Binder edits against UPF0102 protein A3H66_02195

The target is UPF0102 protein A3H66_02195 from the Patescibacteria group, or possibly one domain of it.

Target sequence: MSHNQAIGEFGEKLAKNYLIKQGYKIVDLNIKLSHQELDIVARKNGLTVFIEVKTRISQIYGPAEEAFALAKSNRFKRGIEMFIKNNKISADDIRADLIAVDINRLKKTAKIKHFKDIL

Starting minibinder sequence: VNLSDVDRNSGPGGPPLRVVLEAEISEYVRIERHPEAMSSEKRKRELATAARIIALLEAFLAEPQ

Predicted starting complex, target first:
């Protein structure tokens, strides 16, 4: 059994449910585009929003450091570029976000932080 | 990069995992009871994912504090 697969799936499902509660429409999940992957594609207020989901069980490091590192991710950027080309979406009508899911095993809680417009 | 748009969700620490587990079990039962609601392959995949998440959450909730 892949423990890491289940953690990732859980985090992505929580992020999806969070986005729906915030008024986003989910367009697609876990899109494979050649050598790149996109976790969540959603729409709100005329924008197409690409969301990377990062799930952690530890609270040692803050989400800001991960958001900065993800913002430098060339794979995420290339996946977005491929998606908007394939779907004829204007680069002016998109946004890239990070959702950090922090699981606290002691408190038995899952916390979501949503970082908008990280690229 | 703009990191100022942190959204507060469900108070400090997020929703209890037991509440999340109950929702996941309800989803599993719903999908199982409506076999014609989606393609057979999508249904199999959805049930397998839900089962893995349920097992994960049960393991987390069984751990001593």
């Amino acid at each position: 059994m892949s423990h890491n697969q289940a953690i990732g799936e859980f985090g992505e499902k929580l992020a999806k449910n969070y986005l729906i509660k915030q008024g986003y429409k989910i367009v697609d999940l876990n899109i494979k585009l050649s050598h790149q992957e996109l976790d969540i594609v959603a729409r709100k207020n005329g924008l197409t929003v690409f969301i990377e989901v990062k799930t952690r069980i530890s609270q040692i490091y803050g989400p800001a450091e991960e958001a900065f590192a993800l913002a430098k991710s060339n794979r995420f950027k290339r996946g977005i570029e491929m998606f908007i080309k394939n779907n004829k979406i204007s680069a002016d009508d998109i946004r890239a976000d990070l959702i950090a899911v922090d699981i606290n095993r002691l408190k038995k809680t899952a916390k979501i932080k949503h970082f908008k417009d990280i690229l | 990069v703009n990191l100022s748009d942190v959204d507060r969700n469900s108070g400090p620490g997020g929703p209890p995992l037991r509440v999340v587990l109950e929702a996941e079990i309800s989803e599993y039962v719903r999908i199982e009871r409506h076999p014609e609601a989606m393609s057979s392959e999508k249904r199999k995949r959805e049930l397998a994912t839900a089962a893995r998440i349920i097992a994960l959450l049960e393991a987390f909730l069984a751990e001593p504090q």

Every structure and every effect on binding described here comes from computation rather than experiment.

1. True or false: the binder edit N9->D would boost affinity for the target. False; predicted affinity stays about level. Loop residue N9 only grazes target I112, whereas D9 hydrogen-bonds to target Y18 and pairs backbones with target H114. The added contacts bring no clear benefit, so the starting sequence remains the working design, the one each edit is made on and compared with.

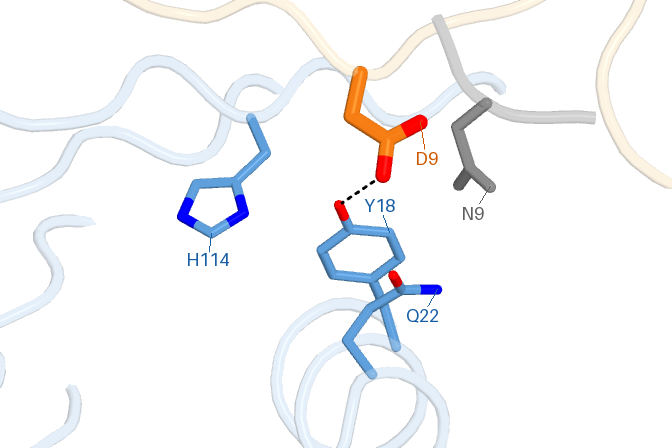
N9->D near target Y18, Q22 and H114, with the old side chain gray, the new one orange and target residues blue. Only one of the repeated predictions is pictured each time, with dashes for its possible hydrogen bonds; the description keeps to bonds found in a majority of the models.

2. Does the D5->W mutant represent an improvement in binding? No; modelled binding is neither better nor worse. In the binder's loop, D5 rests against target K116, while the larger tryptophan finds no lasting contact. The K116 contact appears dispensable, and the edit is not kept.

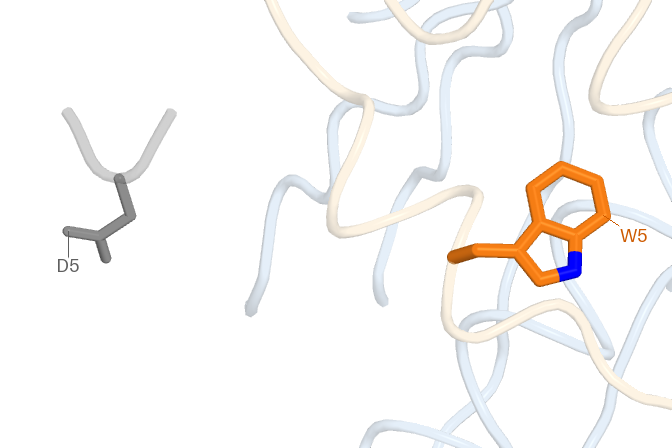
D5->W, with no target residue close enough to be drawn.

3. Is binding lost with L61->A? Yes, predicted binding declines sharply. L61, in the binder's second helix, lies against target K108. The mutant cannot be placed reliably on the target, but alanine is plausibly too short to cover the lysine's hydrocarbon stem.

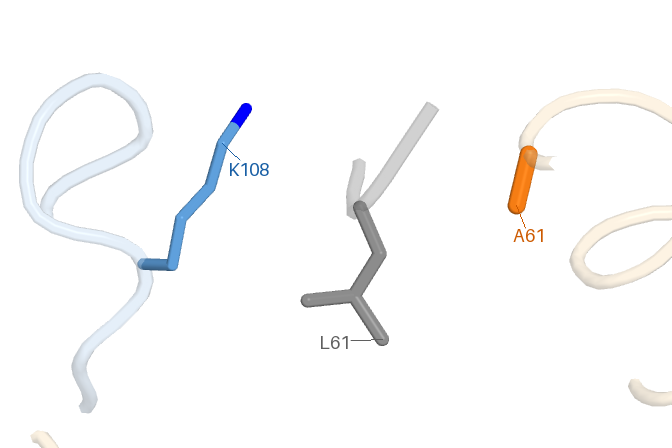
L61->A beside target K108.

4. If T49->Y were made, would binding suffer? Yes, it is predicted to suffer. T49, in the second helix, sits against target E9. A bulky aromatic ring may not fit there, though the mutant's position is too uncertain to show a clash.

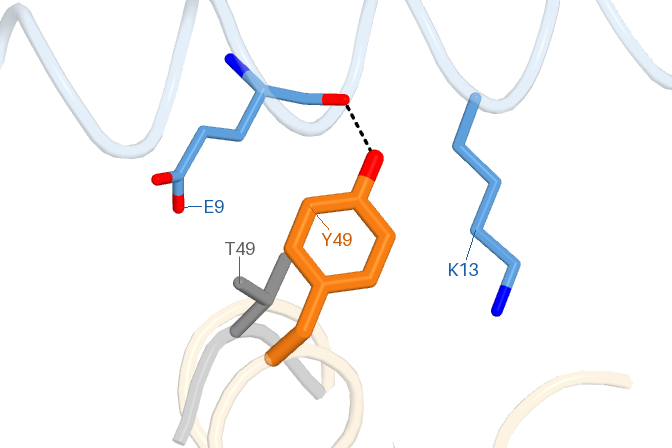
T49->Y with target E9 and K13.

5. Does L61->G give the target a stronger partner than the working design? No, a far weaker one in the prediction. Glycine removes the side chain that meets target K108, and no dependable bound arrangement emerges. Both lost packing and a floppier second helix could contribute.

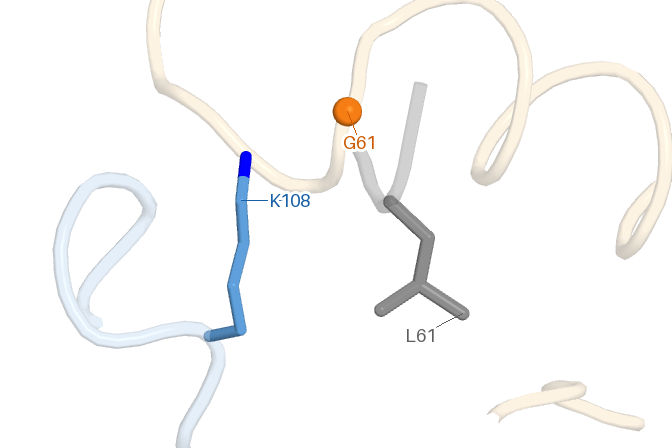
L61->G beside target K108.

6. True or false: R8->F would raise the binder's affinity. True, computed affinity goes up. Loop residue R8 has no stable partner, but F8 settles against target L14 and I112 and forms a backbone hydrogen bond with I112. These nonpolar side chains probably suit a phenyl ring better than a charged arginine. Elsewhere, binder G11 gains a backbone hydrogen bond to target K111 and binder E27 a salt bridge to target K13, while binder L17 leaves target F10. This mutant becomes the working design.

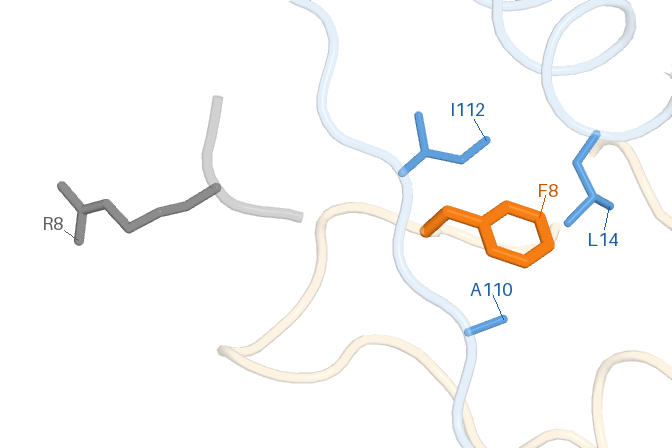
R8->F with target L14, A110 and I112.

7. Is the S40->P mutant an improvement? No; predicted binding is essentially unchanged. Neither serine nor proline at this second-helix position keeps contact with the target. Proline often disrupts helices but seems tolerated here, and the working design stays as it is.

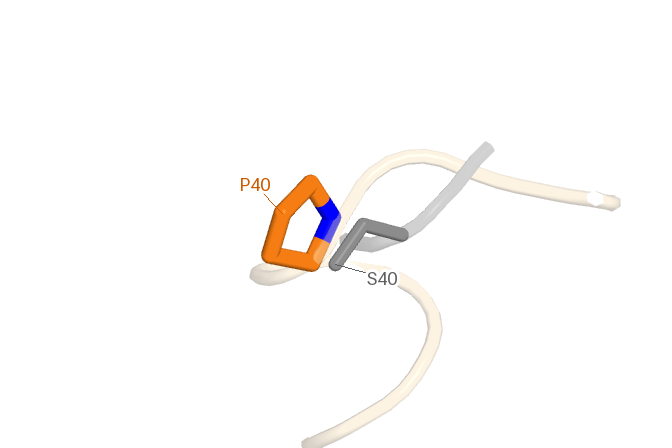
S40->P, with no target residue near enough to show.

8. Is binding lost with E63->R? Yes, modelled binding declines. E63, in the binder's tail, forms a salt bridge with target R105. Arginine keeps the backbone hydrogen bond to target K108 but puts a positive charge beside R105, so an attraction probably turns into a repulsion.

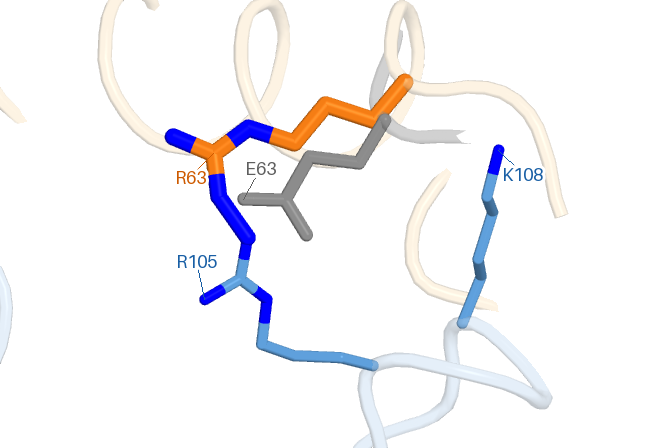
E63->R with target R105 and K108.

9. Would binding suffer if L3->F were made? No, it is expected to hold steady. Leucine and phenylalanine at this loop position both touch target K13, L14 and N17. The ring reaches nothing new, and L3 stays.

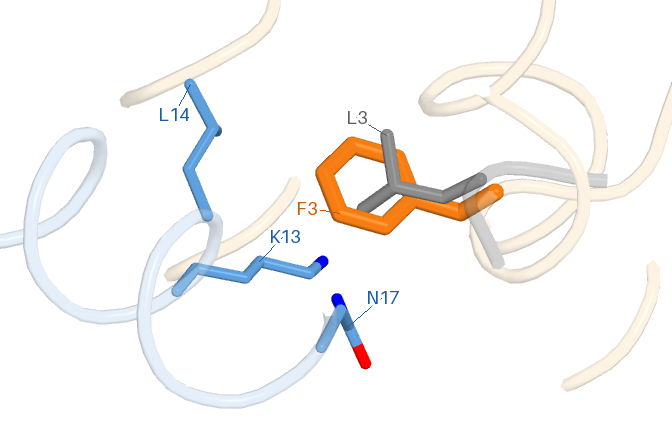
L3->F with target K13, L14 and N17.

10. Could L57->P give the target a stronger partner? No, it is predicted to give a much weaker one. L57, in the second helix, presses against target F10, and the mutant has no trustworthy placement. Proline likely sacrifices that nonpolar contact and may also distort the helix.

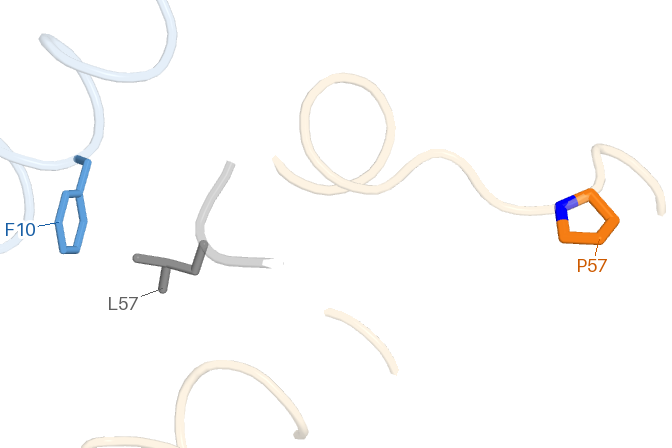
L57->P beside target F10.

11. True or false: L61->K would boost affinity. False; predicted affinity falls steeply. The bound arrangement is uncertain, but lysine would bring a like charge to where leucine meets target K108. Since alanine and glycine also fare badly, the simplest shared explanation is the loss of leucine's nonpolar bulk.

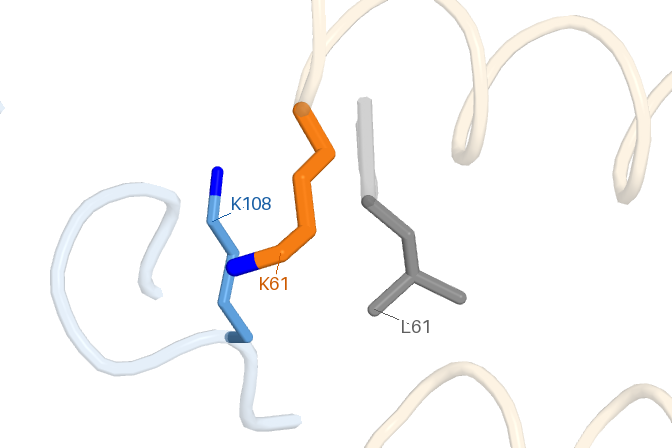
L61->K beside target K108.

12. Does the L57->K mutant improve binding? No, it is a large computed regression. Leucine's contact with target F10 gives way to a complex that cannot be modelled with confidence. Lysine, unlike proline, is comfortable in helices, so the two results together suggest that F10 needs a hydrophobic neighbor here.

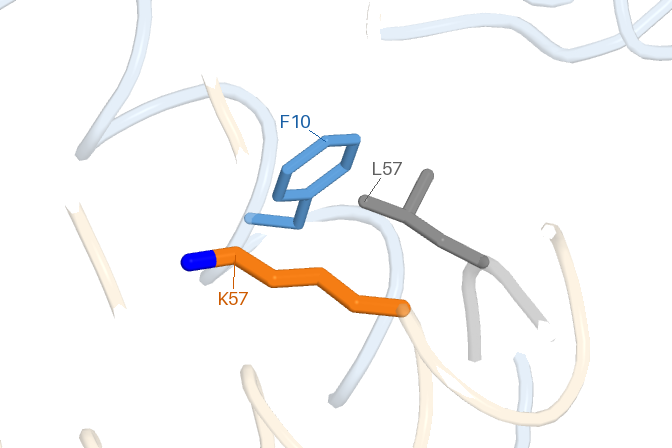
L57->K beside target F10.

13. Is binding lost with G11->E? No, it is preserved in the prediction. The loop glycine's backbone hydrogen bond to target K111 disappears, and glutamate finds no steady replacement. The backbone bond between binder F8 and target I112 also goes, suggesting that neither bond is essential. The edit is not carried forward.

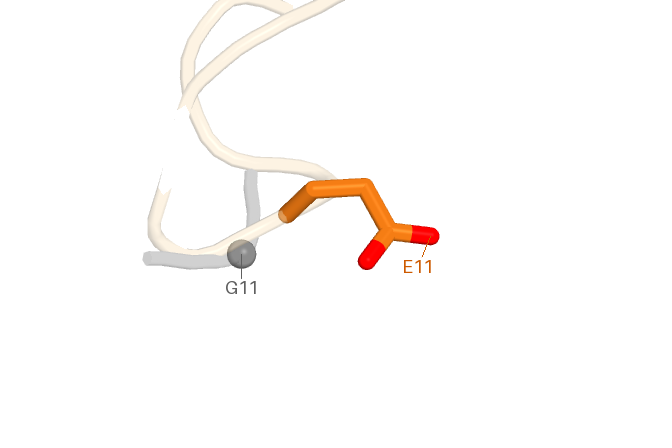
G11->E, with no target residue close enough to be drawn.

14. If E24->F were made, would binding suffer? No, predicted binding would improve greatly. E24, in the first helix, forms a salt bridge with target K13. F24 still lies against K13 and also reaches target F10 and L14, and covering this nonpolar patch probably outweighs the lost charge pair. Target K13 also loses its salt bridge with binder E27 but gains one with binder E46. The working design now carries R8->F/E24->F.

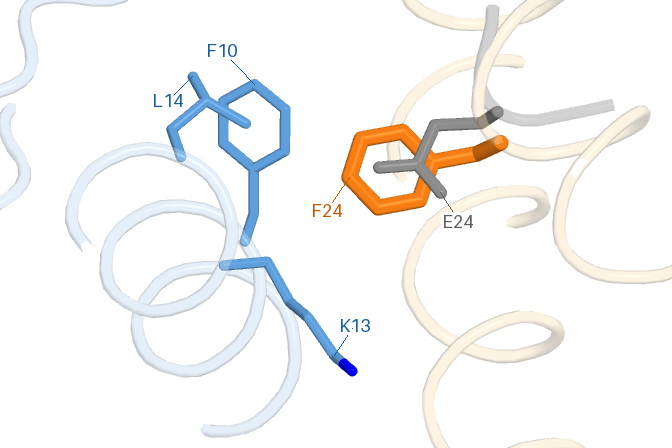
E24->F with target F10, K13 and L14.

15. Does T49->S make a stronger partner than the working design? No, a roughly equivalent one as modelled. Threonine's packing against target E9 is replaced by a hydrogen bond from serine. Together with the tyrosine result, this suggests that a small side chain suits the site. T49 stays.

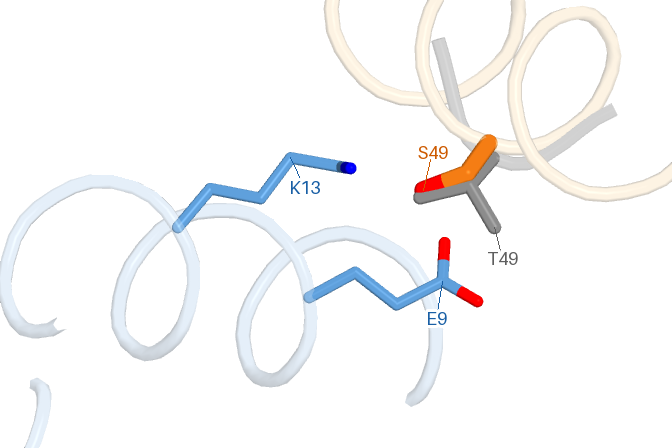
T49->S with target E9 and K13.

16. True or false: V20->L would increase affinity. True, predicted affinity rises. In the first helix, V20 touches target F10, while the longer leucine spans both F10 and L14, probably filling the nonpolar patch more fully. Binder F8 also shifts, gaining target N17, Y18 and K21 while giving up target A110 and its backbone bond to I112. The edit joins the working design.

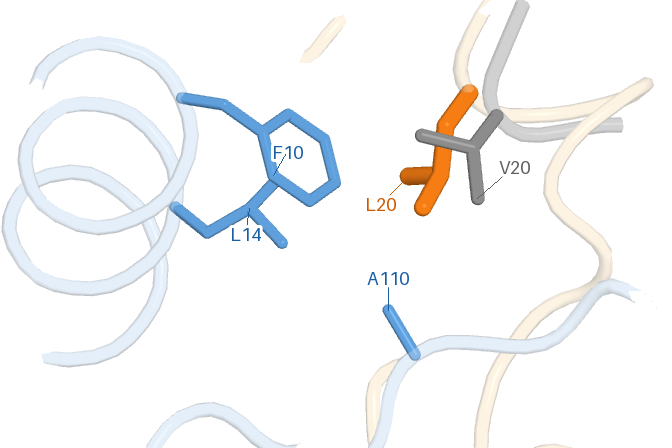
V20->L with target F10, L14 and A110.

17. Does the F60->I mutant represent an improvement? No; computed binding is about the same. F60, in the second helix, contacts target I57, I103 and R105. Isoleucine keeps only R105 and the backbone hydrogen bond to target K108, while binder L17 picks up target A110. The contacts do not clearly explain why losing the ring costs so little, and F60 is retained.

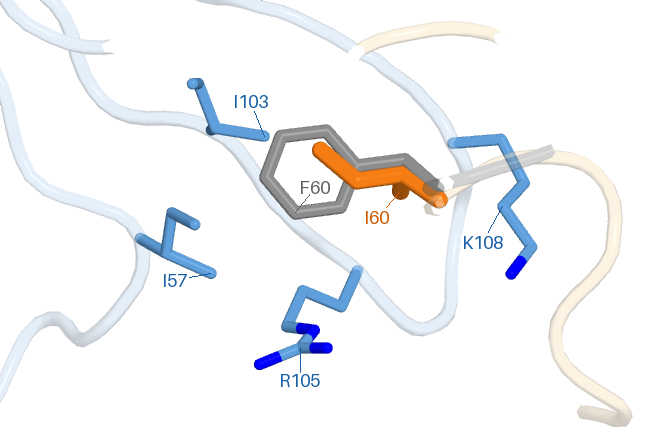
F60->I with target I57, I103, R105 and K108.

The best design in the series carries R8->F/V20->L/E24->F. It is predicted to bind far better than the starting design, with a confidently modelled interface.

Final sequence: VNLSDVDFNSGPGGPPLRVLLEAFISEYVRIERHPEAMSSEKRKRELATAARIIALLEAFLAEPQ

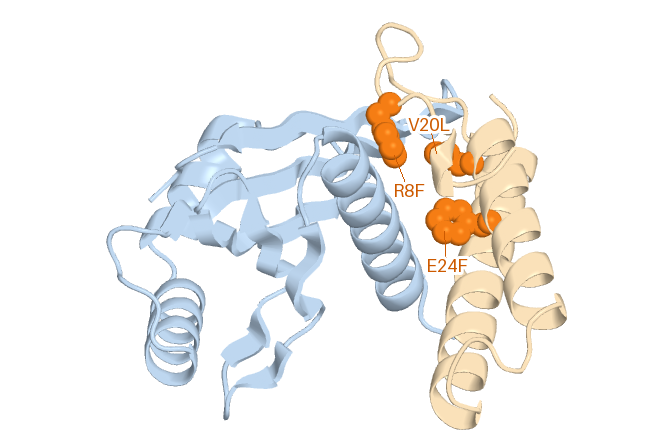
The whole final complex, with the target pale blue, the binder pale orange and the side chains that differ from the start as orange spheres.

What does this target want from a binder? The predictions favor nonpolar coverage of the target's helical face around F10 and L14, extending to I112. The binder supplies it with phenylalanines at positions 8 and 24 and leucines at 20 and 57. They also favor leucine at binder position 61 against target K108, an acidic residue at 63 opposite target R105, and a small threonine or serine at 49 beside target E9. Binder position 60 accepts either phenylalanine or isoleucine, and the edits tried at 3, 5, 9, 11 and 40 make little difference.

The same predictions argue against shrinking binder L61 or replacing it with lysine, putting proline or lysine at 57, placing tyrosine at 49, and facing target R105 with a positive charge. Extra hydrogen bonds or sheer size do not reliably help: the predicted gains come where a hydrophobic side chain reaches the target's nonpolar patch.